# Substitutions in a minibinder against DicA

The target was the transcriptional repressor DicA from Bacillota, or possibly one domain of it.

Target sequence: MSSKAQTREKDYERGIRIADRRKAMGLSQDELAHRVGIGRQALSAIENGGDFKTQTLDNLAIVLGVSVDFIMYGKNEENSELLSEAMDVLSDMDELQIRQCLAMMKAMKSVSVEK

Starting binder: QTFKEELDEIEDFADWVFAQFPDETEEKKKLKKYGAARMKQKKEEILAAGPKDEGAALKQYLKLAVRVIITVL

Co-folded model of the target and the binder:
């Protein structure tokens, strides 16, 4: 039971995040499934680590009041700090700086293609 | 370079970054696939909206790309 190891078949950690958020909101599986536009059995499979379409994921995020990032990736202390720093830097950029980033990205791709 | 081409470049960069880190697990494959689908959906939404402030839209999309990259990798 302490196995982390559903990484190759199902994402049980993702399913748990969805179920915990639903329960925190006081919703039954039936209620969440109805709001998302899927059947209860489909939601039960999702909460047990099953896969789903991007449209279902978007609907889950909206109804549960969380980001798609939270559902798919969870919160990771290391990633959270890096993400916050990156968002701060990007938010301060003006249009010229954004386009300079695009030019740099294009240059990086060009160098890597040539081996 | 057109606005669509600029959005395409951002999407292509995210795809390029994912290619630099080969998948080791089915979980990682699914996260990359979802990240790519999320990028595609947002690009289509931006293009359909036809924003007047294209610079702001590019910033928004670049922020999504960086978020996807950091959270998947």
């Amino acid at each position: 039971m302490s196995s982390k190891a559903q990484t190759r078949e199902k994402d049980y950690e993702r399913g748990i995040r969805i179920a915990d958020r639903r329960k925190a909101m006081g919703l039954s599986q039936d209620e969440l499934a109805h709001r998302v536009g899927i059947g209860r059995q489909a939601l039960s499979a999702i909460e047990n680590g099953g896969d789903f379409k991007t449209q279902t994921l978007d609907n889950l995020a909206i109804v549960l009041g969380v980001s798609v990032d939270f559902i798919m990736y969870g919160k990771n202390e290391e990633n959270s700090e890096l993400l916050s720093e990156a968002m701060d830097v990007l938010s301060d950029m003006d249009e010229l700086q954004i386009r300079q980033c695009l030019a740099m990205m294009k240059a990086m791709k060009s160098v890597s293609v040539e081996k | 370079q057109t606005f669509k081409e600029e959005l395409d470049e951002i999407e292509d960069f995210a795809d390029w970054v994912f290619a630099q880190f080969p998948d080791e697990t089915e979980e990682k494959k699914k996260l990359k696939k979802y990240g790519a689908a999320r990028m595609k959906q947002k690009k289509e939404e931006i293009l359909a909206a036809g924003p007047k402030d294209e610079g702001a839209a590019l910033k928004q999309y670049l922020k999504l790309a960086v978020r996807v990259i950091i959270t998947v990798l």

All structures and binding outcomes described here were computed, and none was measured.

1. The first mutant of the starting binder, the initial reference, was p.Leu58Phe/p.Ile70Asn. Leu58 had grazed target Ile98, Arg99 and Leu102, while Ile70 lay against target Leu82 and Leu83. Predicted affinity decreased sharply, and no reliable complex emerged. Polar asparagine probably suited the two leucines poorly, although the phenylalanine may have contributed.

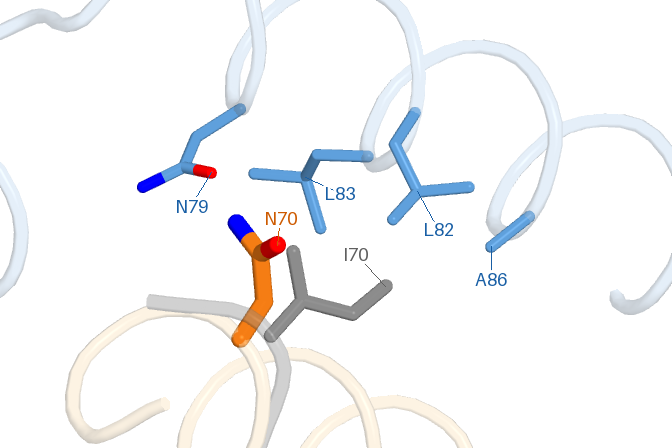
Binder p.Ile70Asn overlaid on the earlier pose near target Leu82 and Leu83, with the old side chain gray, the new one orange and target residues blue. Throughout, dashed lines are the polar contacts of just the one model drawn; a bond that most other predictions lack is treated as absent in the text.

2. In p.Lys63Met/p.Arg67His, both substitutions fell in helix 3. Lys63 had touched target Met87 and Leu90 and hydrogen-bonded to Ser91, and Arg67 had met target Leu83. The mutant was predicted to bind better and became the reference. In a shifted pose, Met63 kept the lysine's neighbours, while His67 added target Ile62, Met87 and a hydrogen bond to the Val66 backbone. This largely hydrophobic surface may prefer less charge.

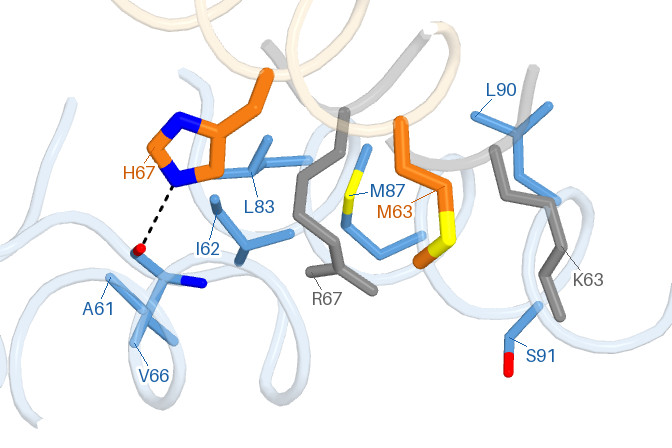
Binder p.Lys63Met/p.Arg67His with target Ile62, Val66, Leu83, Met87 and Leu90.

3. Next, p.Trp16Phe/p.His67Arg changed that histidine and a helix 1 tryptophan resting on target Met108, Lys109 and Ser112. The pair was predicted to weaken binding. The binder shifted, Phe16 missed target Met108, and Arg67 lost target Ile62 and the backbone bond. Either loss could have been responsible.

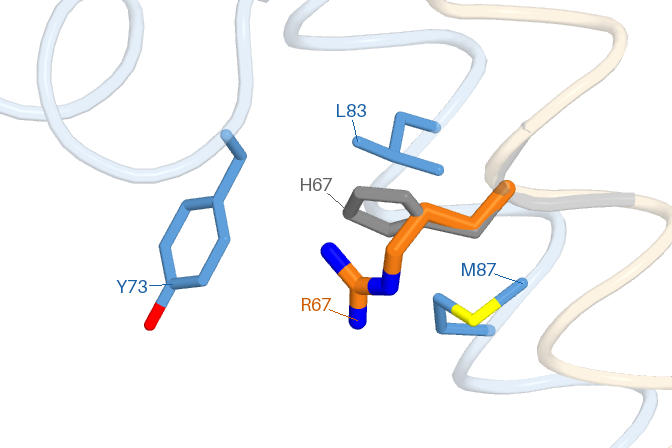
Binder p.His67Arg near target Leu83 and Met87, overlaid in the new pose.

4. Before p.Asp12Glu/p.Lys59Phe, Asp12 had only brushed target Lys109. Lys59 had hydrogen-bonded to the target backbone at Ser91 and Met93 and leaned on Ile98. Predicted affinity decreased greatly, leaving no dependable pose. Phenylalanine's side chain cannot donate hydrogen bonds, a likelier cause than the conservative acid exchange.

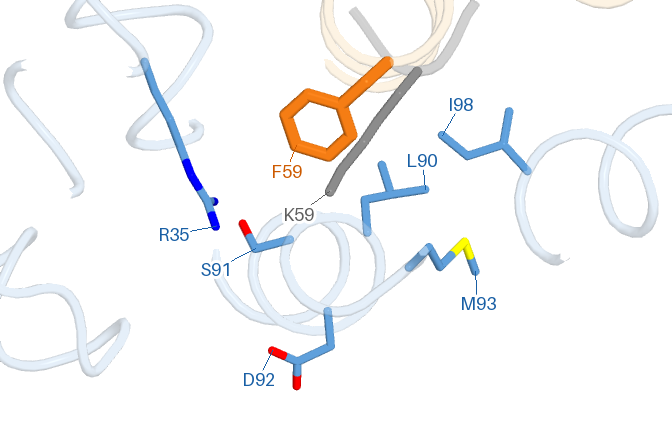
Binder p.Lys59Phe with target Ser91, Met93 and Ile98.

5. Mutant p.Lys59Leu/p.His67Tyr replaced both helix 3 residues that bonded to the target backbone. This was expected to reduce affinity. Leu59 retained only target Ile98, and Tyr67 only target Leu83, suggesting that hydrophobic contact could not make up for the missing bonds.

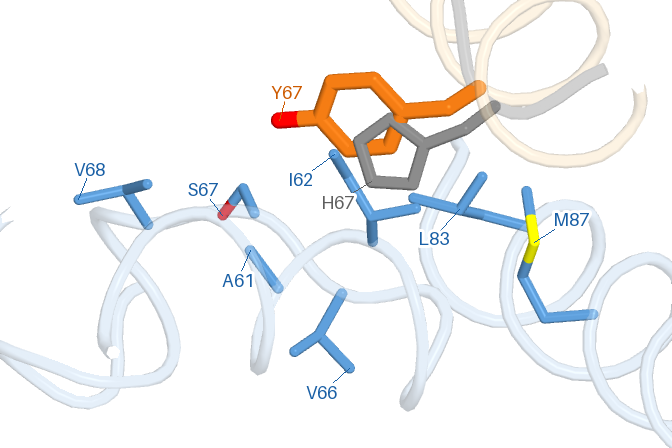
Binder p.His67Tyr with target Ile62, Val66, Leu83 and Met87.

6. In helix 1, p.Glu9Trp/p.Trp16Met altered Glu9, which touched target Lys106 and formed a salt bridge with Lys109, and Trp16, which covered target Met108, Lys109 and Ser112. The mutant was predicted to bind far worse and could not be placed with confidence. Losing the charge pair, the broad aromatic ring or both may explain this.

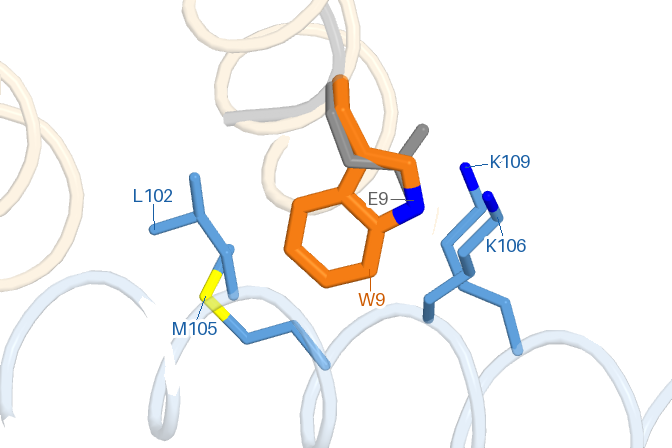
Binder p.Glu9Trp overlaid on the earlier pose near target Lys106 and Lys109.

7. Mutant p.Trp16Lys/p.Val66Phe changed the same tryptophan and a valine nestled against target Met87 and Leu90. Predicted affinity decreased. Lys16 scarcely reached target Lys109, a like charge, and Phe66 kept only target Leu90, perhaps because the ring was too bulky for the valine's place.

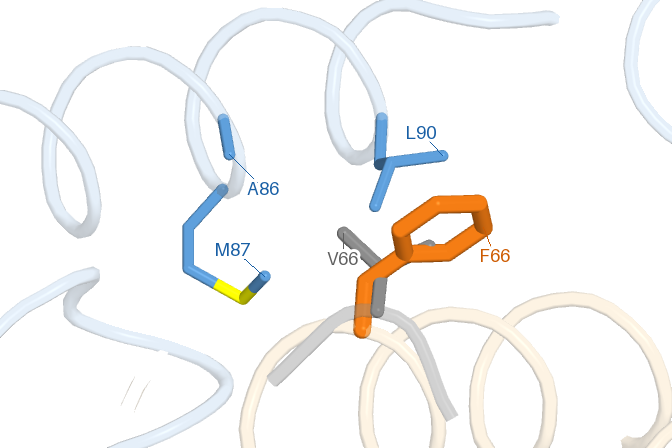
Binder p.Val66Phe with target Ala86, Met87 and Leu90.

8. The substitutions p.Lys42Met/p.Leu73Gln involved a helix 2 lysine with no lasting target contact and the terminal leucine, which skimmed target Asn79. Predicted affinity increased, making this the reference. Met42 still had no regular partner and Gln73 merely skimmed the same asparagine, so the contacts did not explain the gain.

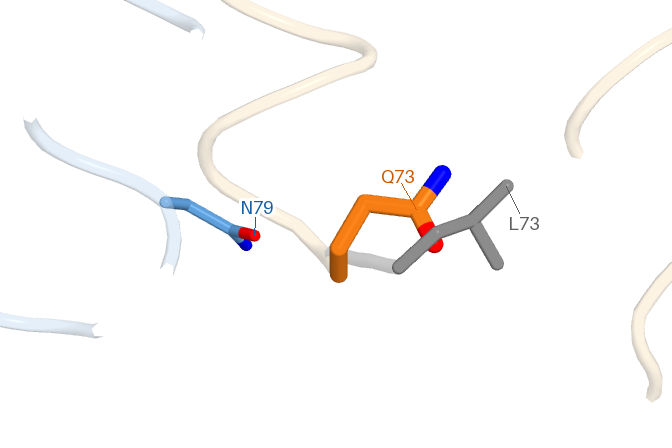
Binder p.Leu73Gln beside target Asn79.

9. Two charges were reversed in p.Glu9Arg/p.Arg38Glu. In this reference Glu9 formed a salt bridge with target Lys106, and Arg38 lightly touched target Gln55. The pair was predicted to weaken binding severely. Arg9 met target Leu102 instead, Glu38 had no stable partner, and the shifted helix 3 lost contacts with target Ala61 and Ile62. Repulsion between Arg9 and the target's lysines plausibly contributed.

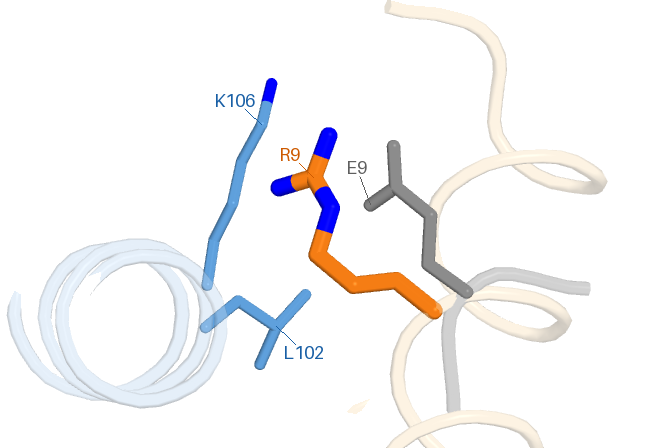
Binder p.Glu9Arg with target Leu102 and Lys106.

10. In helix 2, p.Lys30Arg/p.Tyr34Glu replaced a lysine without a steady partner and a tyrosine hydrogen-bonded to target Asp58. The mutant was predicted to bind far better and became the reference. Arg30 formed a salt bridge with target Asp69, despite nearby Lys75, while Glu34 made no persistent contact. Binder Leu58 also settled onto target Ile98, Arg99 and Leu102. Both the bridge and the closer packing may have helped, though the substitutions were not tested separately.

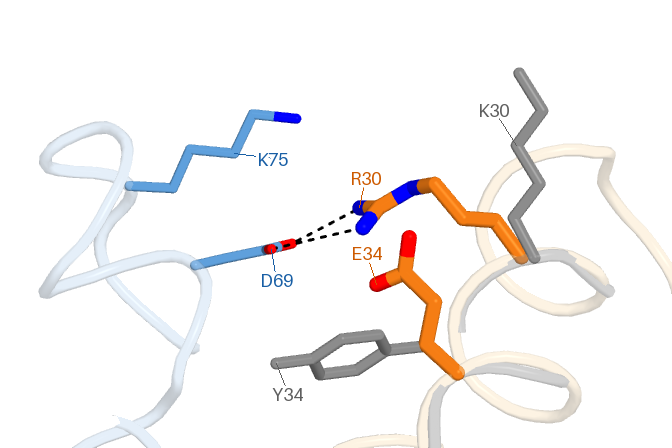
Binder p.Lys30Arg/p.Tyr34Glu with target Asp69 and Lys75, overlaid in the new pose.

11. Mutant p.Glu6Gln/p.Ile70Asn put amides in place of the glutamate paired with target Arg99 and the isoleucine on target Leu82 and Leu83. Predicted affinity decreased steeply, with no trustworthy pose. Asn70 was shared with the first mutant, which cast suspicion on it, but neutralizing Glu6 could also have mattered.

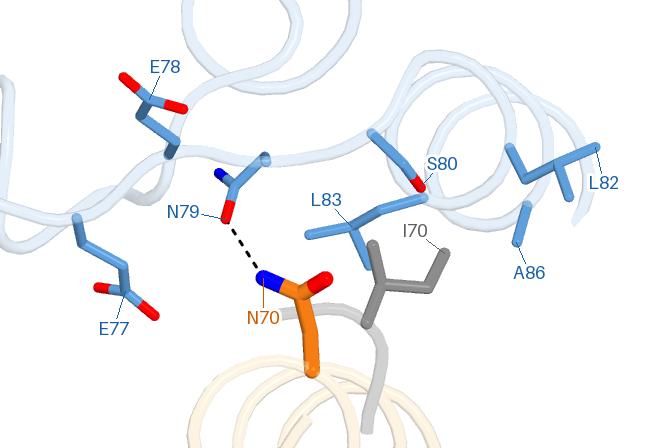
Binder p.Ile70Asn with target Asn79, Leu82, Leu83 and Ala86.

12. With p.Arg30Leu/p.Gln73Met, the residues exchanged were the arginine bridging to target Asp69 and the glutamine grazing target Asn79. This was expected to reduce affinity greatly. Leu30 held no steady contact, while Met73 behaved much like the glutamine, pointing to the lost salt bridge as the probable cause.

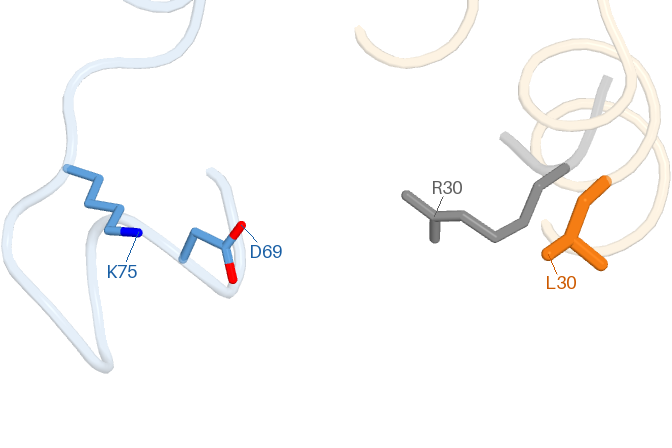
Binder p.Arg30Leu with target Asp69 and Lys75.

13. In p.Glu11Arg/p.Gln73Leu, Glu11 had lacked a regular target partner and Gln73 had just reached target Asn79. Predicted affinity was essentially unchanged, and the reference stayed. Neither new residue engaged the target any further, suggesting that these peripheral positions were tolerant.

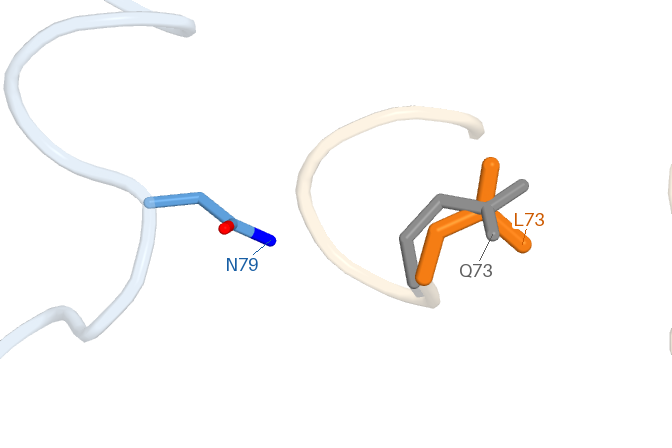
Binder p.Gln73Leu beside target Asn79.

14. Mutant p.Gln1Ile/p.Met63Arg altered Gln1, in faint contact with target Lys106, and Met63, seated among target Ile62, Met87, Leu90 and Ser91. It was predicted to bind worse. Ile1 had no stable contact and Arg63 lost target Met87. Together with the earlier lysine replacement, this suggested that binder position 63 prefers an uncharged side chain.

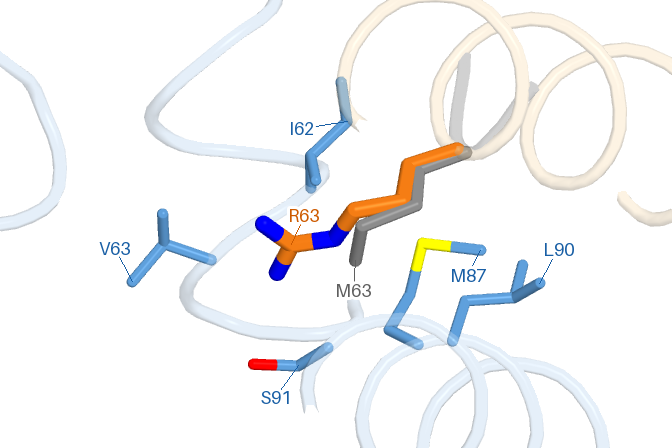
Binder p.Met63Arg with target Ile62, Met87, Leu90 and Ser91.

15. The pair p.Lys59Met/p.Ile70Thr revisited the lysine bonded to the backbone of target Ser91 and Met93, and the isoleucine against target Leu82 and Leu83. A large decrease in predicted affinity followed, and the pose was uncertain. Methionine lacks lysine's amino group and threonine is smaller and more polar than isoleucine, so both sites may have suffered.

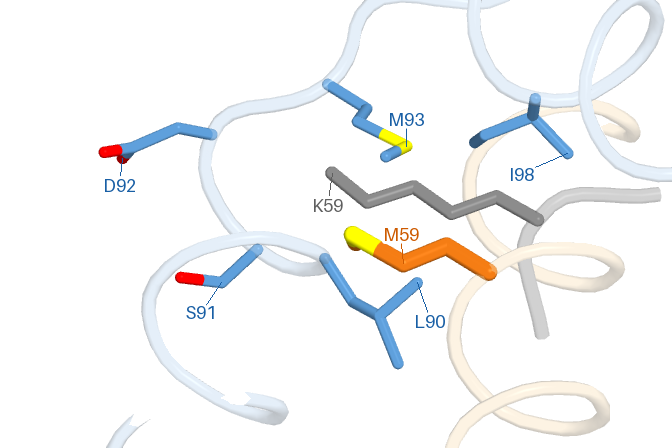
Binder p.Lys59Met with target Ser91, Met93 and Ile98.

16. Before p.Ile10Trp/p.Glu45His, Ile10 had rested on target Leu102 and Glu45 had brushed target Gln55. The substitutions were predicted to weaken binding. Trp10 spread over target Cys101, Leu102 and Met105, and His45 pressed against target Gln55. However, binder Leu58 and Leu62 lost target Leu102 and Met105, respectively, so the large ring may have displaced existing packing.

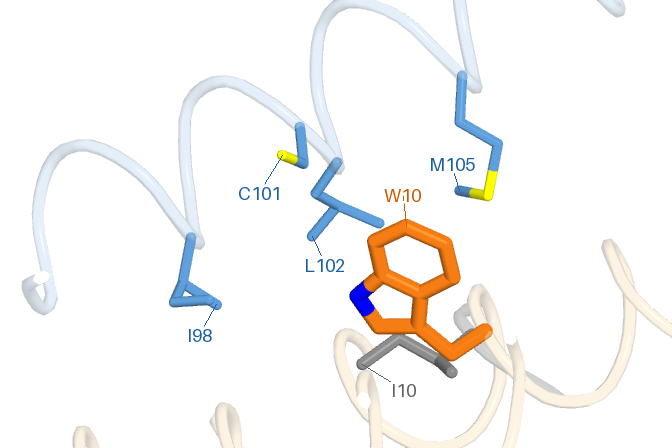
Binder p.Ile10Trp with target Cys101, Leu102 and Met105.

17. Mutant p.Glu6Asp/p.Arg38Ala shortened two side chains that formed salt bridges in this reference, Glu6 with target Arg99 and Arg38 with target Asp58. It was predicted to bind much worse. Asp6 kept its bridge, but Ala38 only grazed target Arg21, the binder moved toward target Met25 and Gly26, and Arg30 parted from target Asp69. Arg38 may therefore have helped orient the binder.

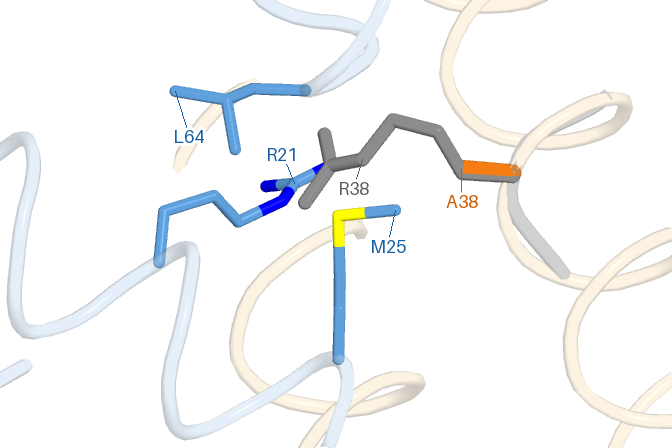
Binder p.Arg38Ala near target Arg21, Met25 and Leu64, overlaid in the new pose.

The best design overall was mutant 10, predicted to bind far better than the start. It carried p.Lys30Arg/p.Tyr34Glu/p.Lys42Met/p.Lys63Met/p.Arg67His/p.Leu73Gln.

Final binder: QTFKEELDEIEDFADWVFAQFPDETEEKKRLKKEGAARMKQMKEEILAAGPKDEGAALKQYLMLAVHVIITVQ

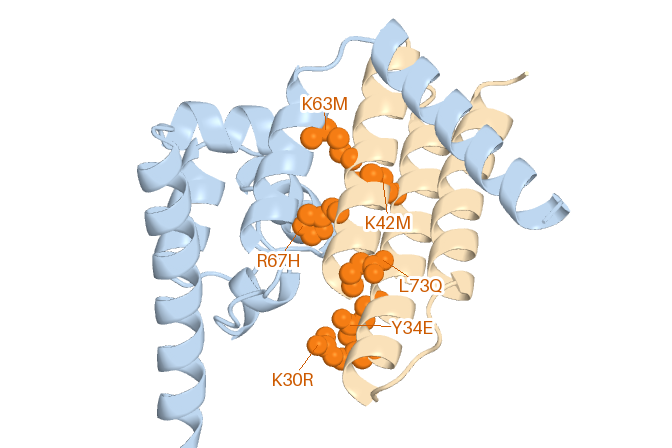
The final complex, with the target pale blue, the binder pale orange and side chains that differ from the start as orange spheres.

Because substitutions came in pairs, individual preferences remain inferences. The predictions favor a binder whose helix 3 lays hydrophobic Leu58, Leu62, Met63, Val66 and Ile70 along the target surface from Leu82 to Met105, with Lys59 and His67 hydrogen-bonding to the target backbone. On helix 1, they favor acidic Glu6 and Glu9 opposite target Arg99 and Lys106, a compact Ile10, and a broad Trp16 beside the untested Phe13 over target Met108 and Lys109. On helix 2, they favor Arg30 and Arg38 opposite target Asp69 and Asp58. They argue against polar residues at binder position 70, positive charge at 63 or 67, bulky rings at 10 or 66, nonpolar replacements for Lys59, and breaking the salt bridges.